Mutating a minibinder against a PhnB-like domain-containing protein

The target, a PhnB-like domain-containing protein or one domain of it: MVMLTPYLIFNGTCEKAFNFYAEAFGGGKTIFARLDSNPNNPVMHASVTFTKYEGCIMGADTDKPVVISGMAICVVLPSREAIEEISVKLAEGGTLVQEFLPHPPPHQNDGAAEVLDRYGYTWYLST

The starting 86-residue minibinder: SEGKRFEVILRLKRDGKEYVVKATYLSPNEVYIELPKTVPEPGDYPIDVEVNDLDDDGEPIEEALVEEVIENALEAVAFYILLAQQ

A model of the two together, with the target as the first chain:
């Protein structure tokens, strides 16, 4: 069941990005739609449904300028260990803006990290 | 051993026009959809579905998996139509 899904736009890198996200989140089922079978042509629609953690994102390529501002994708994860593993993977080619930052005691098992990925999307990963 | 490989062909027919969408399932991570070159006009279409087994091994294709691939193809068409309005 999908209630609300981010739709991410790219300038020709949608398939690479979605394969990268599938790997970063530990697995995912990917779908890529094109006008033909040439992988160098733009992706007209894509989705990834993650298999290790529940979630789905969609996206496409565009030939128009892509401007990303005023938004981030918040992901609730079951543990600090999951956040640390995923944030490092998502930050490859990008920036680990904030590694896992624990809440003050006695809640130090809770916390969050922030990643700016190589495609310009910001992720907040929290317990 | 990842299961069946198959294709689903959707034929959307309305007002004397036909649009073909082909979805190819090779594995859970290898689902590819070929969209029609001409963008369908918005609206409801009668849909003819053809399922072709790519393995030719006599093993049945799970109905739930076929339905999932059909839904994926229809989703892709819906966004194709939407994005073409720009």
């Amino acid at each position: 069941m999908v209630m609300l899904t981010p739709y991410l736009i790219f300038n020709g890198t949608c398939e690479k990005a979605f394969n990268f996200y599938a790997e970063a989140f530990g697995g995912g089922k990917t779908i890529f739609a094109r006008l033909d079978s040439n992988p160098n042509n733009p992706v007209m629609h894509a989705s990834v449904t993650f298999t290790k953690y529940e979630g789905c994102i969609m996206g496409a390529d565009t030939d128009k300028p892509v401007v990303i501002s005023g938004m981030a994708i918040c992901v609730v994860l079951p543990s600090r260990e999951a956040i640390e593993e995923i944030s490092v993977k998502l930050a490859e080619g990008g920036t680990l803006v904030q590694e896992f930052l624990p809440h003050p005691p006695p809640h130090q098992n809770d916390g969050a990290a922030e990643v700016l990925d190589r495609y310009g999307y910001t992720w907040y990963l929290s317990t | 051993s990842e299961g069946k490989r198959f294709e689903v062909i959707l034929r959307l027919k309305r007002d004397g026009k036909e649009y073909v969408v082909k979805a190819t399932y090779l594995s859970p991570n290898e689902v590819y959809i070929e969209l029609p070159k001409t963008v369908p006009e918005p609206g409801d279409y009668p849909i003819d579905v053809e399922v072709n087994d790519l393995d030719d091994d006599g093993e049945p294709i799970e109905e739930a998996l076929v339905e999932e691939v059909i839904e994926n193809a229809l989703e892709a068409v819906a966004f194709y139509i939407l994005l073409a309005q720009q």

The site comprised an exposed strand of the target, from Gly28 to Arg34, the loop after it, and a neighboring surface including Tyr7, Met44, His45, Met58 and Ala60. The binder's third strand paired with the exposed strand through backbone hydrogen bonds, while its helix lay across the neighboring surface. All structures and effects on binding were computed, not measured.

Step 1 changed the binder's glutamate 75 to aspartate and phenylalanine 79 to serine. Both helix residues had rested against target His45 and Met58, with Glu75 hydrogen-bonding to the histidine and Phe79 also reaching Tyr7. Predicted affinity fell, and the starting design remained the running best. Asp75 made no steady contact, and Ser79 reached only His45, with a hydrogen bond. The shorter side chains probably covered too little surface, despite new hydrogen bonds from binder Pro28 and Asn29.

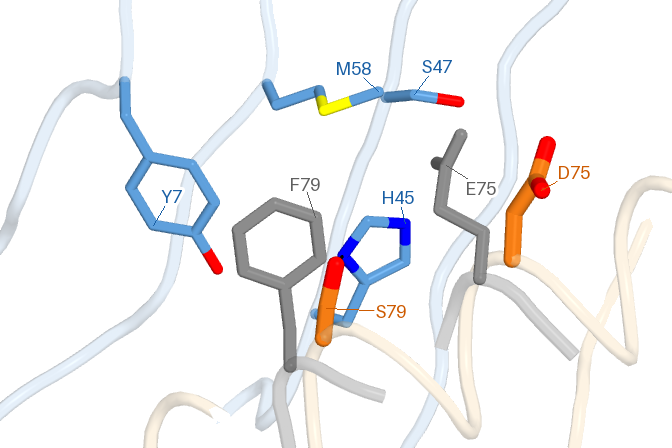
Glutamate 75 to aspartate and phenylalanine 79 to serine, with old side chains gray, new ones orange, and target Tyr7, His45 and Met58 blue. These views use one predicted model apiece and draw its polar contacts as dashes; the discussion ignores those that don't recur across predictions.

Step 2 mutated leucine 83 to arginine in the helix, where the leucine had only grazed target Tyr7, Met44 and Ala60. The design was predicted to bind better and became the running best. Arg83 lay against Tyr7 and Ala60 and hydrogen-bonded to the target backbone at Met44 and Asp61. Its long stem and polar tip likely suited this mix of side chains and exposed backbone.

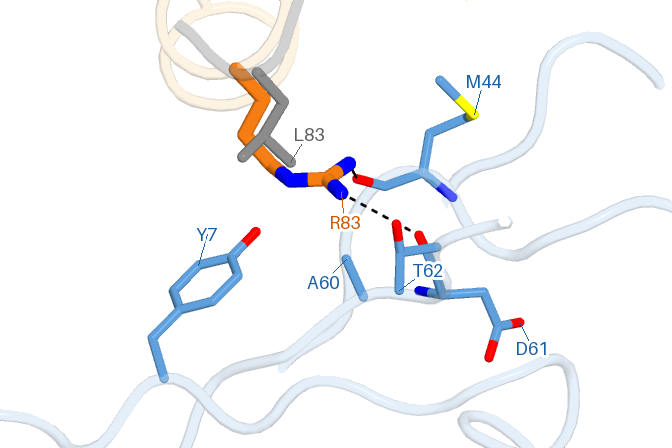
Leucine 83 to arginine, with target Tyr7, Met44, Ala60 and Asp61.

In step 3, the binder's third strand went from leucine 35 to arginine. The leucine had touched target Ala33, Arg34 and Met44 and paired with the Arg34 backbone. Predicted affinity fell sharply, and the mutation was dropped. The variant could not be placed reliably, so its contacts were unknown. Plausibly, a positive charge fitted poorly in a nonpolar spot beside a target arginine.

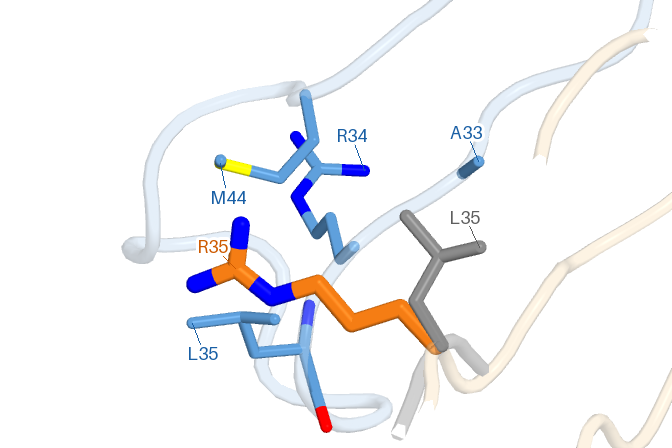
Binder leucine 35 to arginine, overlaid on the earlier pose, with target Ala33, Arg34, Leu35 and Met44.

Step 4 combined tyrosine 32 to isoleucine in the third strand with asparagine 72 to aspartate in the helix. The tyrosine had hydrogen-bonded to target Glu15 and leaned on Phe32, and the asparagine had touched target Ile31. Predicted affinity rose, and both mutations were carried forward. Ile32 only brushed Phe32, while Asp72 kept the Ile31 contact and formed a salt bridge with target Lys29. That charge pair may have helped, but neither mutation was tested alone.

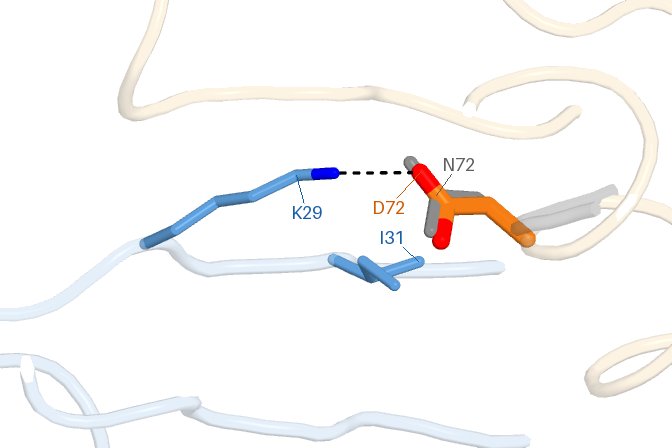
Asparagine 72 to aspartate, beside target Lys29 and Ile31.

Step 5 changed asparagine 29 to glutamine and alanine 76 to proline. The loop asparagine had touched target Gly28 and bonded through its backbone to Thr30, while the helix alanine had grazed target Ala33 and His45. Predicted affinity held level, and neither was kept. Gln29 retained the backbone bonds, and Pro76 pressed against Ala33 and His45. Lost packing, including binder Glu75 against target His45 and binder Arg83 against target Ala60, may have offset this.

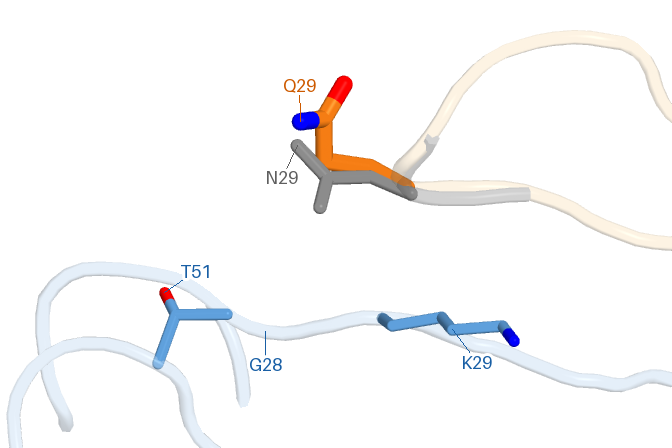
Asparagine 29 to glutamine, near target Gly28, Lys29 and Thr51.

Step 6 paired glutamate 30 to threonine with glutamate 75 to histidine. Glu30, in the third strand, had skimmed target Lys29 and Thr30, and Glu75 had engaged target His45 and Met58. The variant was predicted to bind worse and was discarded. The new threonine hardly met the target, and His75 kept only Met58, suggesting that the helix mutation was the costlier one.

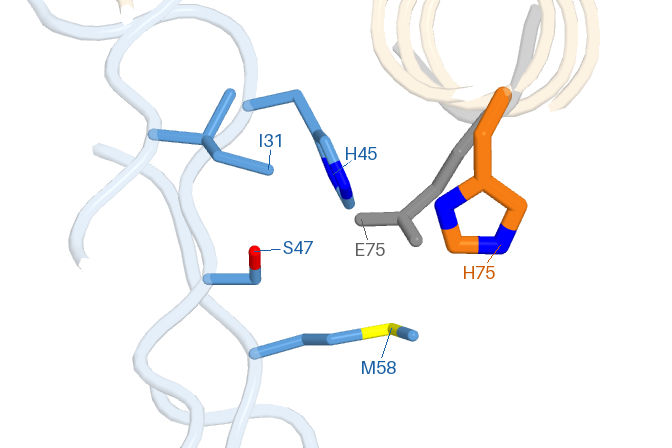
Glutamate 75 to histidine, with target Ile31, His45, Ser47 and Met58.

Step 7 introduced proline 28 to glycine and glutamate 30 to aspartate. Both old residues had lightly touched target Lys29, the glutamate also Thr30. With predicted binding about the same, the running best stood. The loop glycine had no steady partner. Asp30 hydrogen-bonded to target Thr30, but binder Asn29 lost its bonds to that residue, perhaps an even trade.

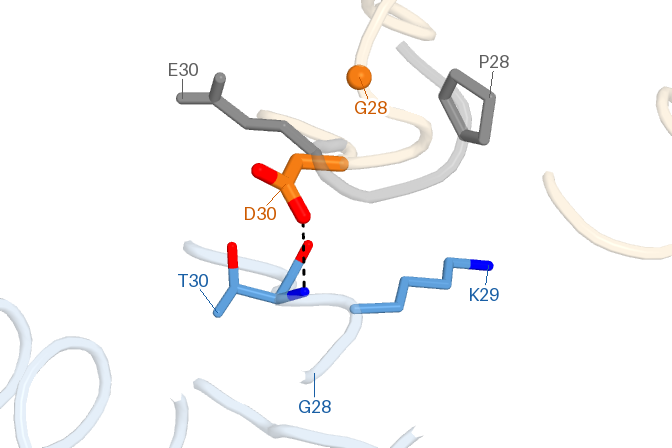
Proline 28 to glycine and glutamate 30 to aspartate, opposite target Gly28, Lys29 and Thr30.

Step 8 tested phenylalanine 79 to glycine, at the ring that covered target Tyr7, His45 and Met58. Predicted affinity fell, so Phe79 stayed. Gly79 scarcely reached Tyr7 and His45. Binder Arg83 also lost its bond to the target's Met44 backbone, although binder Glu75 gained one to target Ser47. Losing the ring's packing was the likely cost, and glycine also tends to loosen helices.

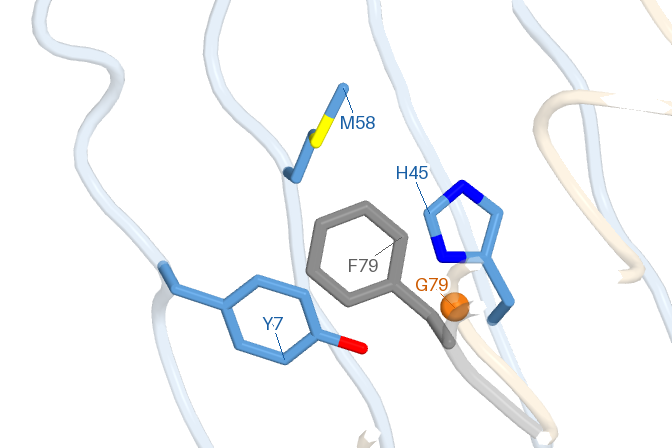
Phenylalanine 79 to glycine, facing target Tyr7, His45 and Met58.

Step 9 changed valine 31 to tyrosine and aspartate 72 to isoleucine. The strand valine had paired with the target backbone at Thr30 and Phe32, and the aspartate had contacted target Lys29 and Ile31. This design was predicted to bind far worse and was set aside. Tyr31 kept the pairing, touched Ile31 and hydrogen-bonded to Lys29. Ile72 still touched Ile31 but could form no salt bridge, and binder Glu75 lost hold of target His45. The missing charge, the added bulk or both may have been responsible.

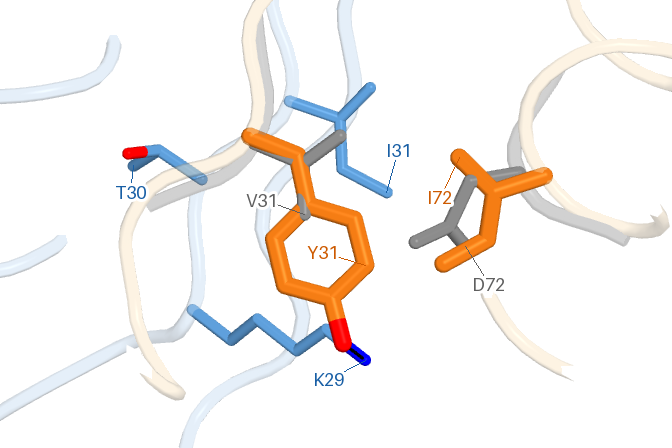
Valine 31 to tyrosine and aspartate 72 to isoleucine, with target Lys29, Thr30 and Ile31.

Step 10 mutated proline 60 to glutamate at a binder loop position with no steady target contact. Predicted affinity was essentially unchanged, and the proline stayed. Glu60 found no partner either, probably being too distant to matter.

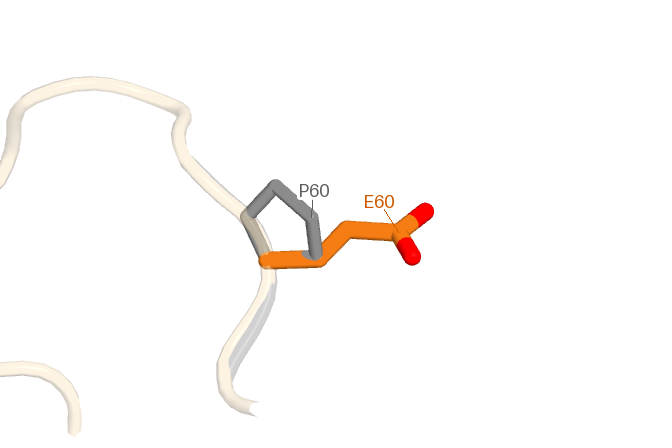
Proline 60 to glutamate, with no target residue close enough to draw.

Step 11 joined glutamate 34 to leucine with glutamate 68 to lysine. The strand's Glu34 had rested on target Asp36, and the helix's Glu68 had formed a salt bridge with target Lys29. Predicted binding hardly moved, and neither was adopted. Leu34 still touched Asp36, and Lys68 put a like charge near Lys29. A new salt bridge between binder Lys37 and target Asp36 may have compensated.

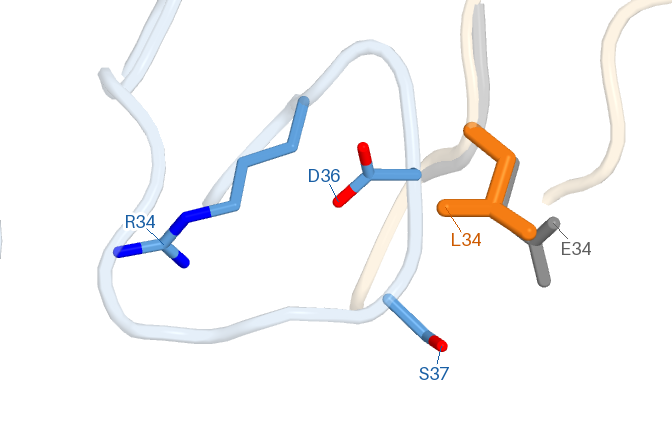
Glutamate 34 to leucine, near target Arg34, Asp36 and Ser37.

Step 12 made the mutations asparagine 29 to aspartate and aspartate 72 to glutamate. The former residue had contacted target Gly28 and Thr30, the latter target Lys29 and Ile31. Predicted affinity stayed about level, leaving the running best in place. The backbone bonds to Thr30 and the salt bridge to Lys29 survived, which may explain the tolerance, even though binder Glu75 lost its contacts with target His45.

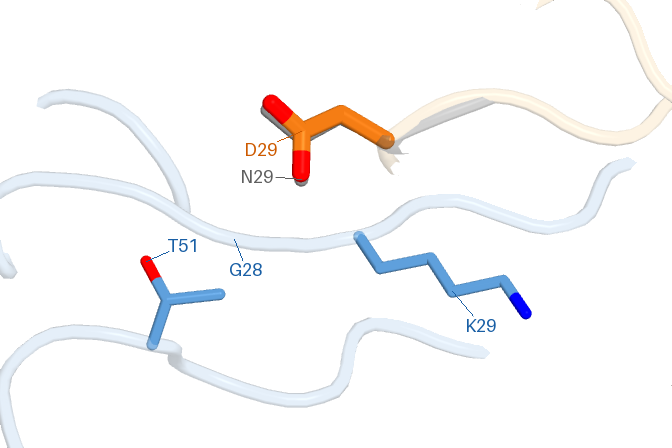
Asparagine 29 to aspartate, beside target Gly28, Lys29 and Thr51.

Step 13 tried phenylalanine 79 to valine, again at the ring lying on target Tyr7, His45 and Met58. The variant was predicted to bind worse and was dropped. Val79 kept Tyr7 and His45 but missed Met58, and binder Arg83 no longer lay against target Tyr7 and Ala60. Being nonpolar was apparently not enough without the ring's size.

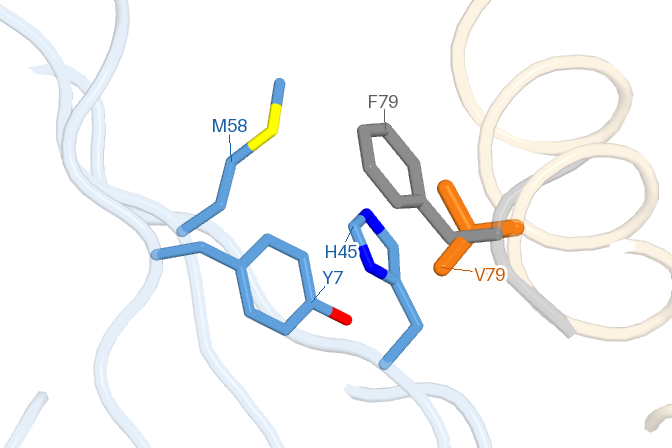
Phenylalanine 79 to valine, with target Tyr7, His45 and Met58.

Step 14 changed tyrosine 80 to serine and arginine 83 to tryptophan in the helix. The tyrosine had covered target Leu35 and Met44, and the arginine had contacted target Tyr7, Met44, Ala60 and Asp61. Predicted affinity fell, and neither was kept. Ser80 lost steady contact. Trp83 touched target Tyr7, Ile9 and Ala60 and hydrogen-bonded to Tyr7 and the Met44 backbone, but not to Asp61. The losses at the two positions presumably outweighed the gains.

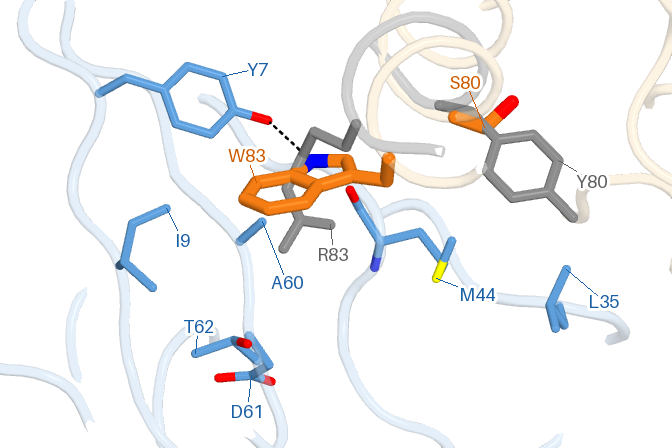
Tyrosine 80 to serine and arginine 83 to tryptophan, with target Tyr7, Ile9, Leu35, Met44, Ala60 and Asp61.

Step 15 mutated proline 46 to threonine, at another loop position lacking a steady target partner. Predicted binding was much the same, and the proline stayed. Thr46 likewise remained out of contact, the likely reason.

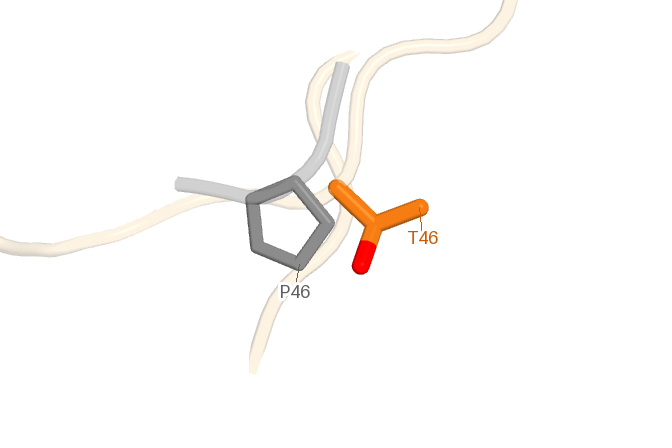
Proline 46 to threonine, with no target residue near enough to show.

Step 16 combined tyrosine 25 to arginine with glutamate 30 to serine. The tyrosine, in the second strand, had made no steady target contact, and the glutamate had skimmed target Lys29 and Thr30. Predicted affinity rose, making this the running best. Arg25 stayed clear of the target, Ser30 touched it just as lightly, and binder Glu68 lost its salt bridge to target Lys29. The contacts did not explain the gain.

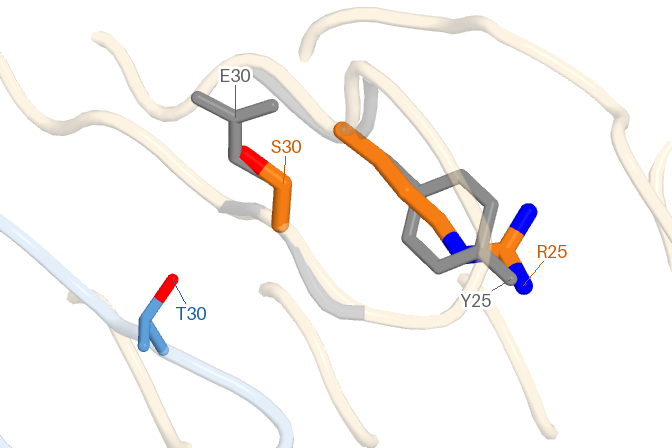
Tyrosine 25 to arginine and glutamate 30 to serine, with target Thr30.

Step 17 changed serine 30 to glycine and glutamate 75 to aspartate. The serine had grazed target Lys29 and Thr30, and the glutamate had held target His45 and Met58. The design was predicted to bind worse and was discarded. Gly30 only brushed Thr30, Asp75 again made no steady contact, and binder Asn29 came away from target Gly28. Aspartate was probably too short, though the glycine may have contributed.

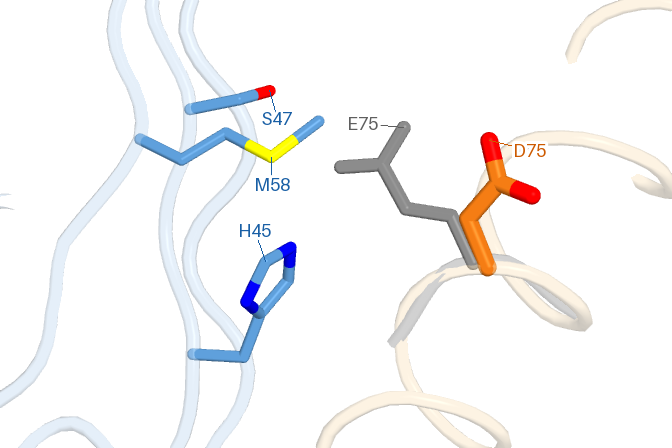
Glutamate 75 to aspartate, facing target His45, Ser47 and Met58.

The overall best design came from step 16 and was predicted to bind far better than the start. It carried tyrosine 25 to arginine, glutamate 30 to serine, tyrosine 32 to isoleucine, asparagine 72 to aspartate and leucine 83 to arginine.

Its sequence: SEGKRFEVILRLKRDGKEYVVKATRLSPNSVIIELPKTVPEPGDYPIDVEVNDLDDDGEPIEEALVEEVIEDALEAVAFYILRAQQ

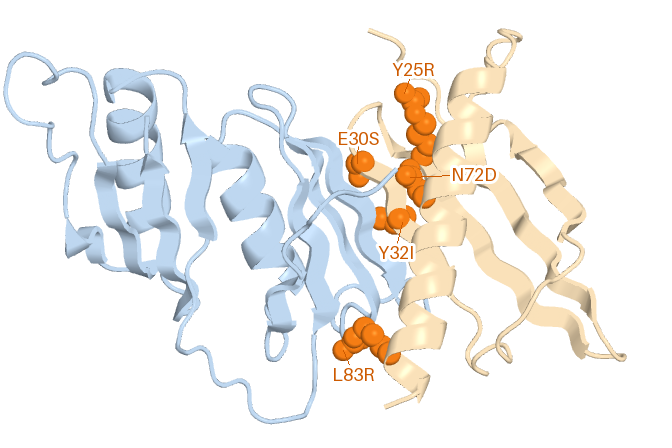
The whole final complex, with the target pale blue, the binder pale orange and the mutated side chains as orange spheres.

The predictions favored a binder whose Asn29, Val31, Ile33 and Leu35 paired with the target backbone from Thr30 to Arg34, with nonpolar side chains at binder positions 33 and 35. Along the helix, they favored an acidic residue at 72 for target Lys29, phenylalanine at 79 over target Tyr7, His45 and Met58, and arginine at 83 reaching the target backbone at Met44 and Asp61. They also appeared to favor glutamate at 75 against target His45 and Met58, and tyrosine at 80 on target Leu35 and Met44, although positions 72, 75 and 80 were only ever changed alongside others.

The predictions argued against arginine at binder position 35, smaller side chains at 79, and tyrosine at 31 combined with isoleucine at 72. Designs with aspartate or histidine at 75, or with serine at 80 and tryptophan at 83, were also disfavored, while the loop mutations at 46 and 60 made no appreciable difference.